Substitutions in a nanobody modelled against a MerR-type domain

The target was a MerR-type helix-turn-helix domain-containing protein from the Terrabacteria group. Its site was a largely helical surface mixing hydrophobic and charged side chains. All structures and binding effects described here were predicted by computer, and none was measured at the bench.

Target sequence: MYIKEVSKLYGVKEETLRYYEKIGMIPPVHRTESGIRDYSKEDLGWVENALCMRRAGMPVSAIAEYVQLTMQGDETLKERLNLLMDQKRNLENERAQLDAMITRISGKIDYFRKKMETRL

Starting nanobody: QVQLQESGGGTVQPGGSLKLSCSAAPEYASGLQAMGWFRQAPGQEREFVAGILLLSAVTYYADSVKGRFTISRDNAMNAVYLQMNSVKAEDTAVYYCAARGFWFPGVKAEDFAYWGQGTQVTVSS

Residues were numbered sequentially along each chain, not by an antibody scheme. The starting binder engaged the site through two loops: CDR2 met target Leu9, Tyr10, Lys41, Leu44, Glu48 and Leu51, and CDR3 met target Gly45, Trp46 and Asn49. Each step made substitutions in the best binder so far, called the parent, and was compared with it.

Step 1. Leu54Phe/Tyr60Asn/Pro105Gly sent computed binding sharply down, and no reliable complex was predicted. In the parent, binder Leu54 hydrogen-bonded through its backbone to target Glu48, Tyr60 lay against target Lys41 and bonded to its backbone, and Pro105 rested on target Trp46. Removing two rings may have cost packing and loop rigidity, but the effects were not separated.

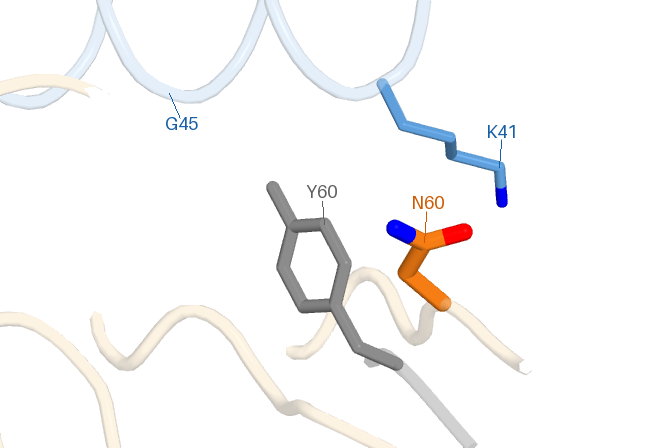
Binder Tyr60Asn near target Lys41 and Gly45, with the old side chain gray, the new one orange and target residues blue. Only one of the repeated predictions is pictured each time, with dashes for its possible hydrogen bonds; the text follows the consensus of the predictions, so the two can differ.

Step 2. Leu53Phe left computed binding essentially unchanged, and the parent was retained. The CDR2 leucine had touched target Glu48; phenylalanine kept that contact and added target Gly45. The position evidently had room for a flat hydrophobic ring, though without benefit.

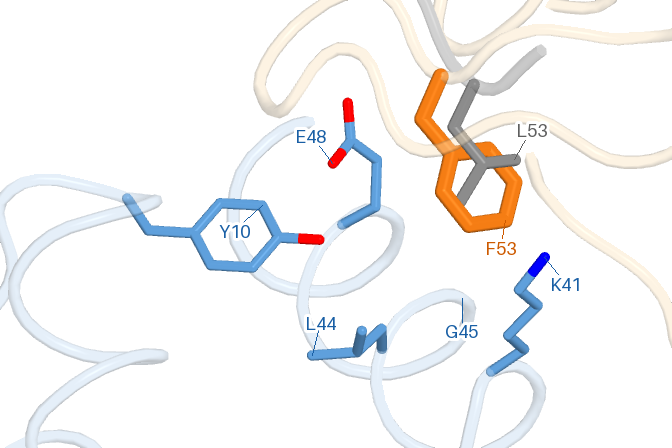
Binder Leu53Phe with target Tyr10, Lys41, Leu44, Gly45 and Glu48.

Step 3. Leu53Ala made predicted binding far inferior by the score, leaving no dependable pose. A methyl group probably could not replace leucine's packing against target Glu48. Together with step 2, this suggested that binder position 53 needed some bulk.

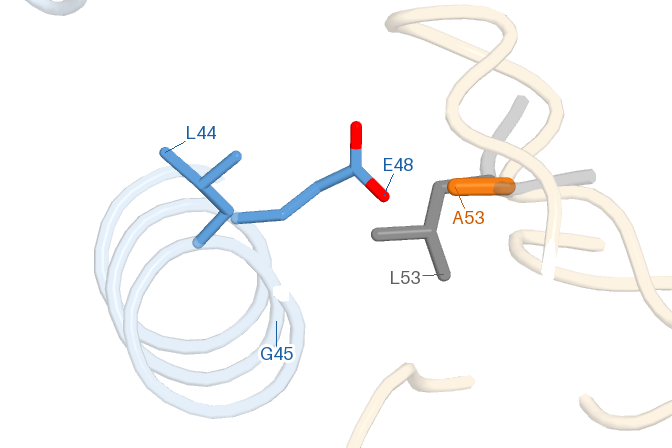
Binder Leu53Ala with target Leu44, Gly45 and Glu48.

Step 4. With Leu53His/Ser56Tyr/Tyr60Glu, computed binding fell steeply and the binder could not be placed with confidence. Binder Ser56 had hydrogen-bonded to target Tyr10 and Glu48, a close arrangement that tyrosine might crowd. The other substitutions put more polar groups where CDR2 had packed against target Glu48 and Lys41. Any of the three could have been responsible.

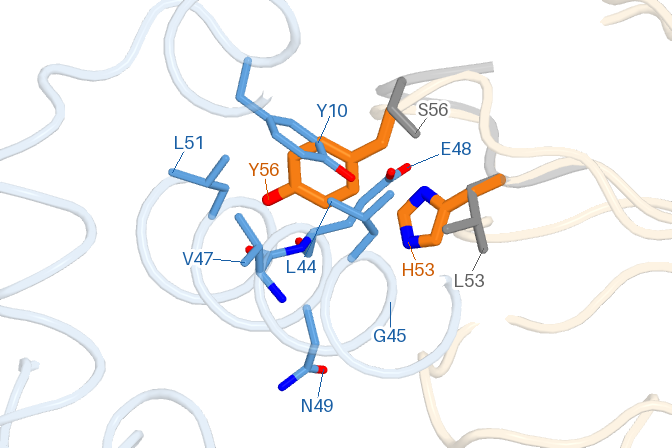
Binder Ser56Tyr and Leu53His, overlaid on the parent's pose, near target Tyr10, Leu44, Gly45 and Glu48.

Step 5. Leu55Val/Ser56Arg also drove computed binding far down, with no credible pose. Binder Leu55 had lain against target Tyr10, Glu48 and Leu51, which the shorter valine might not reach. Arginine, although opposite in charge to target Glu48, was perhaps too long to replace the serine.

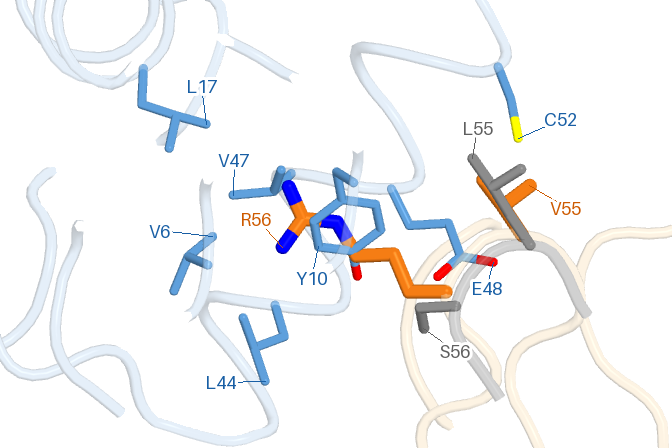
Binder Ser56Arg and Leu55Val, overlaid on the parent's pose, near target Tyr10, Leu44, Glu48 and Cys52.

Step 6. Leu53Gly/Leu55Glu was far inferior by the score for predicted binding, and its placement was uncertain. Both binder leucines had packed against target Glu48. Glycine removed one side chain, and glutamate probably brought a repulsive charge beside that target acid.

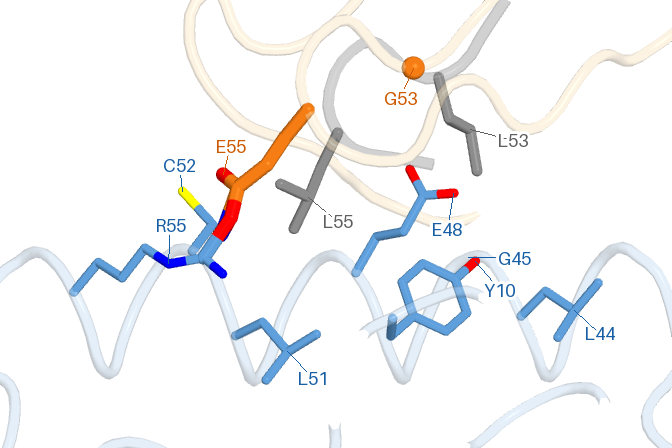
Binder Leu55Glu and Leu53Gly near target Tyr10, Glu48, Leu51 and Arg55.

Step 7. Val58Ile/Val107Phe raised computed binding, and this variant became the parent. In CDR2, Ile58 kept valine's contacts with target Lys41 and Leu44 and also reached target Leu9, plausibly filling a hydrophobic gap with its extra carbon. CDR3 position 107 had no persistent target contact before or after, but a contribution from it could not be excluded.

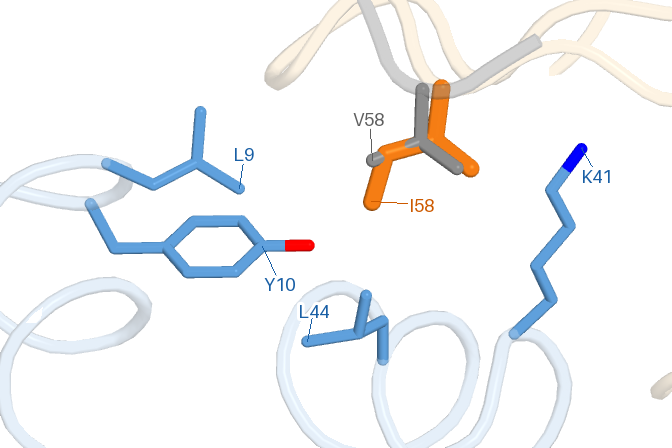
Binder Val58Ile with target Leu9, Tyr10, Lys41 and Leu44.

Step 8. Computed binding went up with Gln33Ser/Tyr60Phe/Ala109Glu, and all three were carried forward. In CDR1, Gln33 had touched target Cys52, whereas Ser33 hydrogen-bonded to target Asn49. Binder Phe60 gave up tyrosine's bond to the target Lys41 backbone but packed against both Lys41 and Leu44. CDR3 position 109 stayed clear of the target. Binder Leu53 gained target Leu44 and Gly45, and Ile58 gained target Met1, while CDR2 lost other contacts with target Leu9 and Lys41. The loop seemed to have resettled, although no single substitution could be credited.

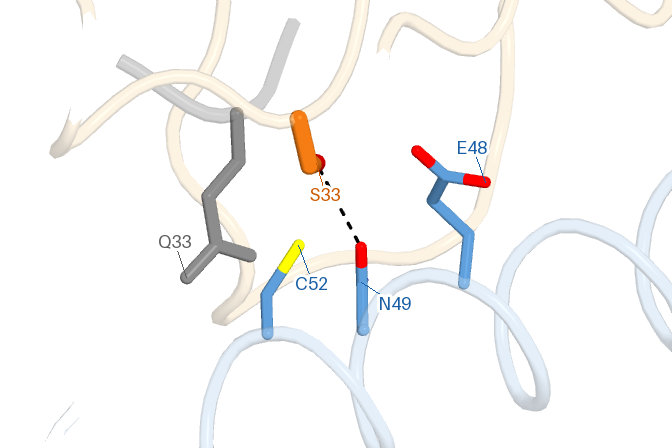
Binder Gln33Ser with target Glu48, Asn49 and Cys52.

Step 9. Leu55Gln/Phe60Trp/Arg100Tyr lowered computed binding greatly. Binder Gln55 hydrogen-bonded to target Arg55 but lost leucine's packing against that residue and target Leu51. Binder Trp60 no longer touched target Leu44, and CDR3 Tyr100 lacked arginine's hydrogen bond to target Asn49. Binder Ser33 lost its bond to the same asparagine. Some earlier CDR2 contacts with target Leu9 and Lys41 returned, apparently without compensating.

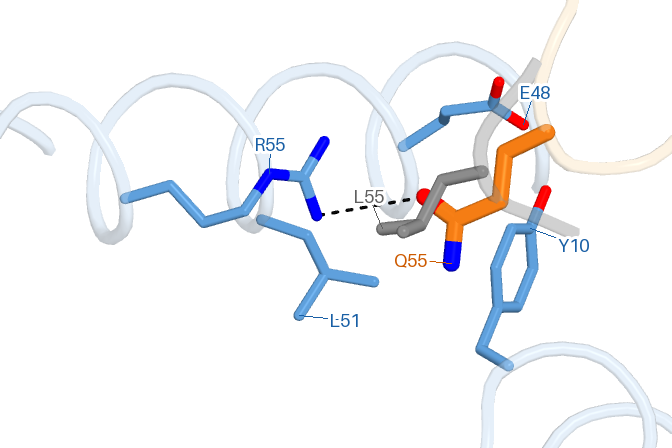
Binder Leu55Gln with target Tyr10, Glu48, Leu51 and Arg55.

Step 10. For Ile58Trp/Trp103Val/Phe104Asp, predicted binding was much inferior by the score. In this parent, binder Trp103 lay among target Met53, Met58, Tyr66 and Leu84, whereas valine only grazed target Asn49 and Tyr66. Binder Asp104 made glancing contacts, and the backbone hydrogen bonds from binder positions 102 and 104 to target Asn49 disappeared. Binder Trp58 lost isoleucine's contact with target Tyr10. Loss of the CDR3 aromatics was a likely cause, though not an isolated one.

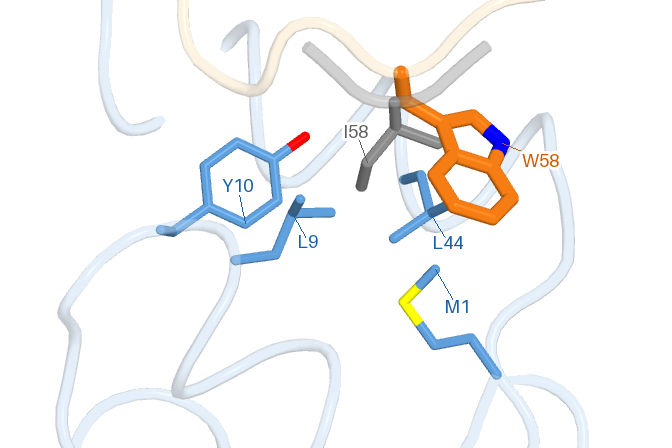
Binder Ile58Trp with target Met1, Leu9, Tyr10 and Leu44.

Step 11. Ser33Arg/Leu53Phe/Gly101Leu brought a large drop in computed binding and yielded no trustworthy pose. Binder Ser33 had bonded to target Asn49, and CDR3 Gly101 had just brushed it. Since Leu53Phe had been tolerated in the starting design, crowding around this asparagine by the other two larger side chains was a plausible explanation.

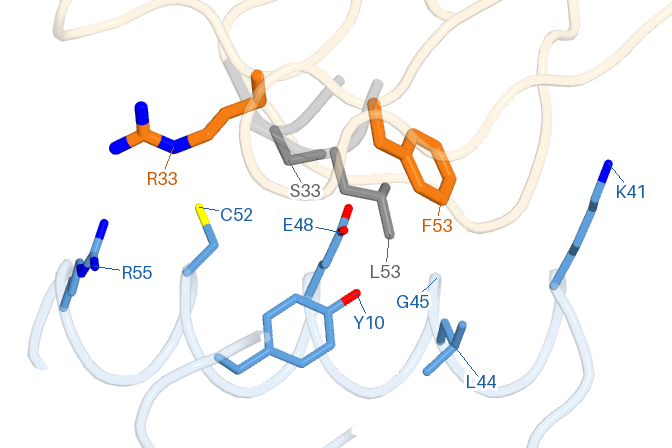
Binder Leu53Phe and Ser33Arg near target Leu44, Gly45, Glu48, Cys52 and Arg55.

Step 12. Ala113Asp was superior by the score for predicted binding and became the parent. Neither residue at this CDR3 position made a lasting target contact, although binder Phe104 now reached target Thr70. The contacts did not directly explain the gain; an effect on loop shape or overall charge was possible.

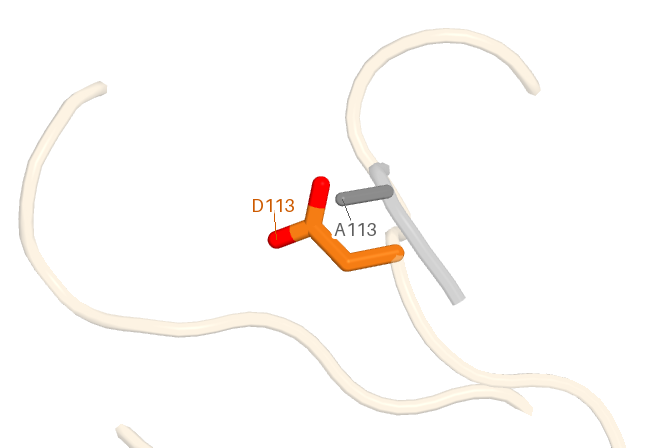
Binder Ala113Asp, with no target residue close enough to be drawn.

Step 13. Computed binding went down with Leu53Trp. Like leucine, the tryptophan touched target Leu44, Gly45 and Glu48. However, binder Ser33 and Ser56 lost their hydrogen bonds to target Asn49 and Tyr10, respectively, and Ile58 left target Met1, although Ser56 regained target Leu9. The larger ring system probably displaced its neighbours.

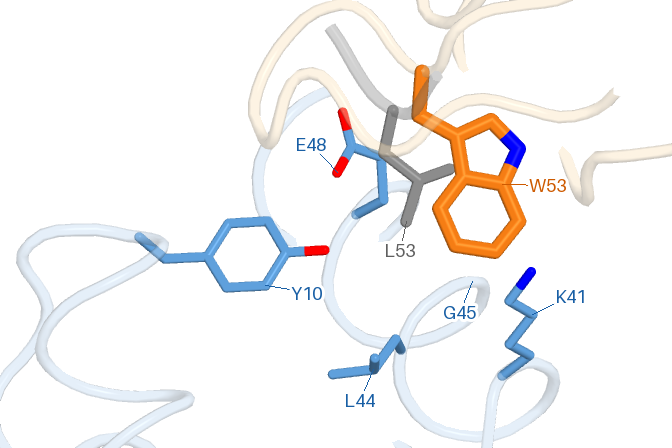
Binder Leu53Trp with target Tyr10, Lys41, Leu44, Gly45 and Glu48.

Step 14. Tyr28Arg/Leu53Phe/Gly101Asn took computed binding far below the parent's. CDR1 position 28 remained off the interface, and binder Phe53 kept leucine's partners. Binder Asn101 lacked glycine's light contact with target Asn49, and neighbouring Arg100 lost its hydrogen bond there. Binder Ile58 and Phe104 also parted from target Met1 and Thr70, respectively.

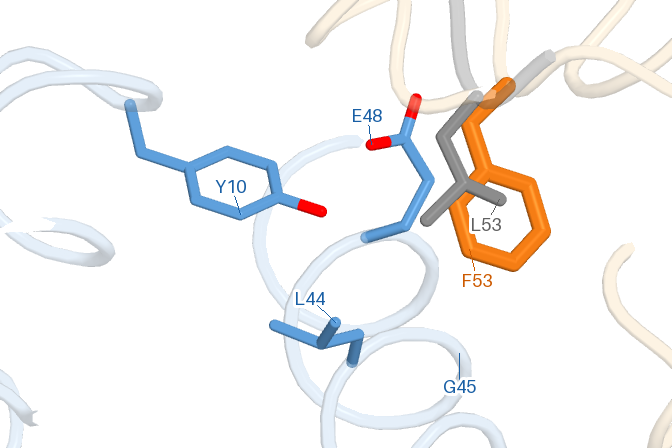
Binder Leu53Phe with target Tyr10, Leu44, Gly45 and Glu48.

Step 15. Leu53Phe/Gly101Asn likewise sent computed binding far down, so the previous loss had not required Tyr28Arg. Binder Phe53 again kept leucine's partners, but Ser33 and Arg100 both lost their bonds to target Asn49, and Ile58 left target Met1. Glycine may have permitted a CDR3 conformation that other residues disfavored. However, it was never replaced without Leu53Phe, which might have been less tolerated in the later parents.

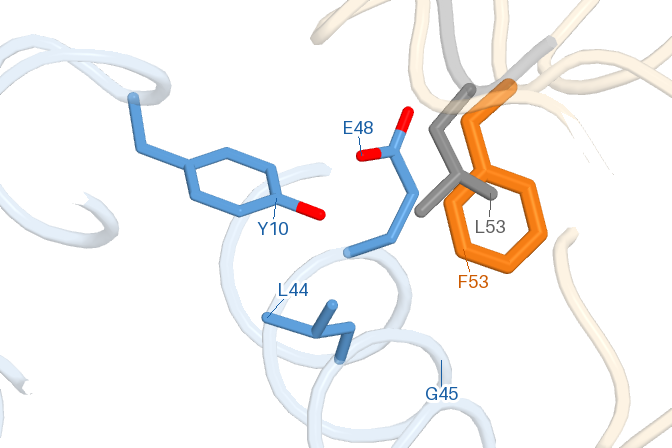
Binder Leu53Phe, from the variant also carrying Gly101Asn, with target Tyr10, Leu44, Gly45 and Glu48.

The best design overall came from step 12 and carried Gln33Ser/Val58Ile/Tyr60Phe/Val107Phe/Ala109Glu/Ala113Asp. Its computed binding was far above that of the start, and its interface was predicted with confidence. In this model, binder Phe107 also touched target Lys41.

Final nanobody: QVQLQESGGGTVQPGGSLKLSCSAAPEYASGLSAMGWFRQAPGQEREFVAGILLLSAITFYADSVKGRFTISRDNAMNAVYLQMNSVKAEDTAVYYCAARGFWFPGFKEEDFDYWGQGTQVTVSS

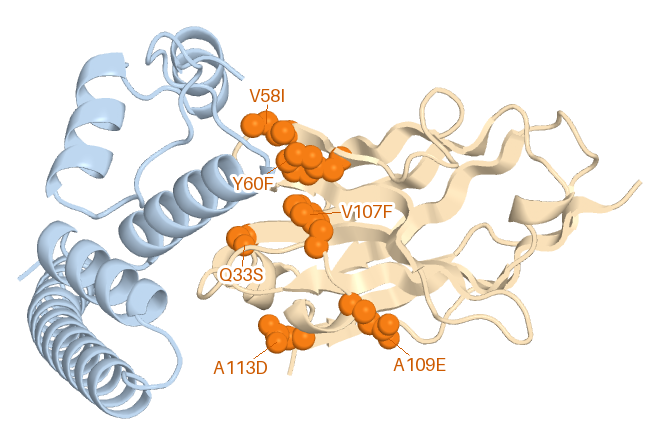
The final complex, with the target pale blue, the binder pale orange and side chains that differ from the start as orange spheres.

The predictions favored hydrophobic packing arranged around hydrogen bonds to target Glu48 and Asn49. In CDR2, this meant a medium-sized hydrophobe at position 53, leucine at 55 against target Tyr10 and Leu51, and a small serine at 56 bonding to target Tyr10 and Glu48. Binder Ile58 and Phe60 covered the patch formed by target Met1, Leu9, Lys41 and Leu44. Target Asn49 was served by binder Ser33, Arg100 and the Phe102 backbone, with glycine kept at 101. Binder Trp103 supplied a large aromatic for target Met53, Met58, Tyr66 and Leu84, and Pro105 covered target Gly45 and Trp46. Away from the interface, aspartate was favored over alanine at binder position 113.

The predictions disfavored both alanine and tryptophan at binder position 53. On the weaker evidence of combined substitutions, they also argued against polar or shorter residues at 55, bulky ones at 33, 56 or 101, and removal of the CDR3 aromatics.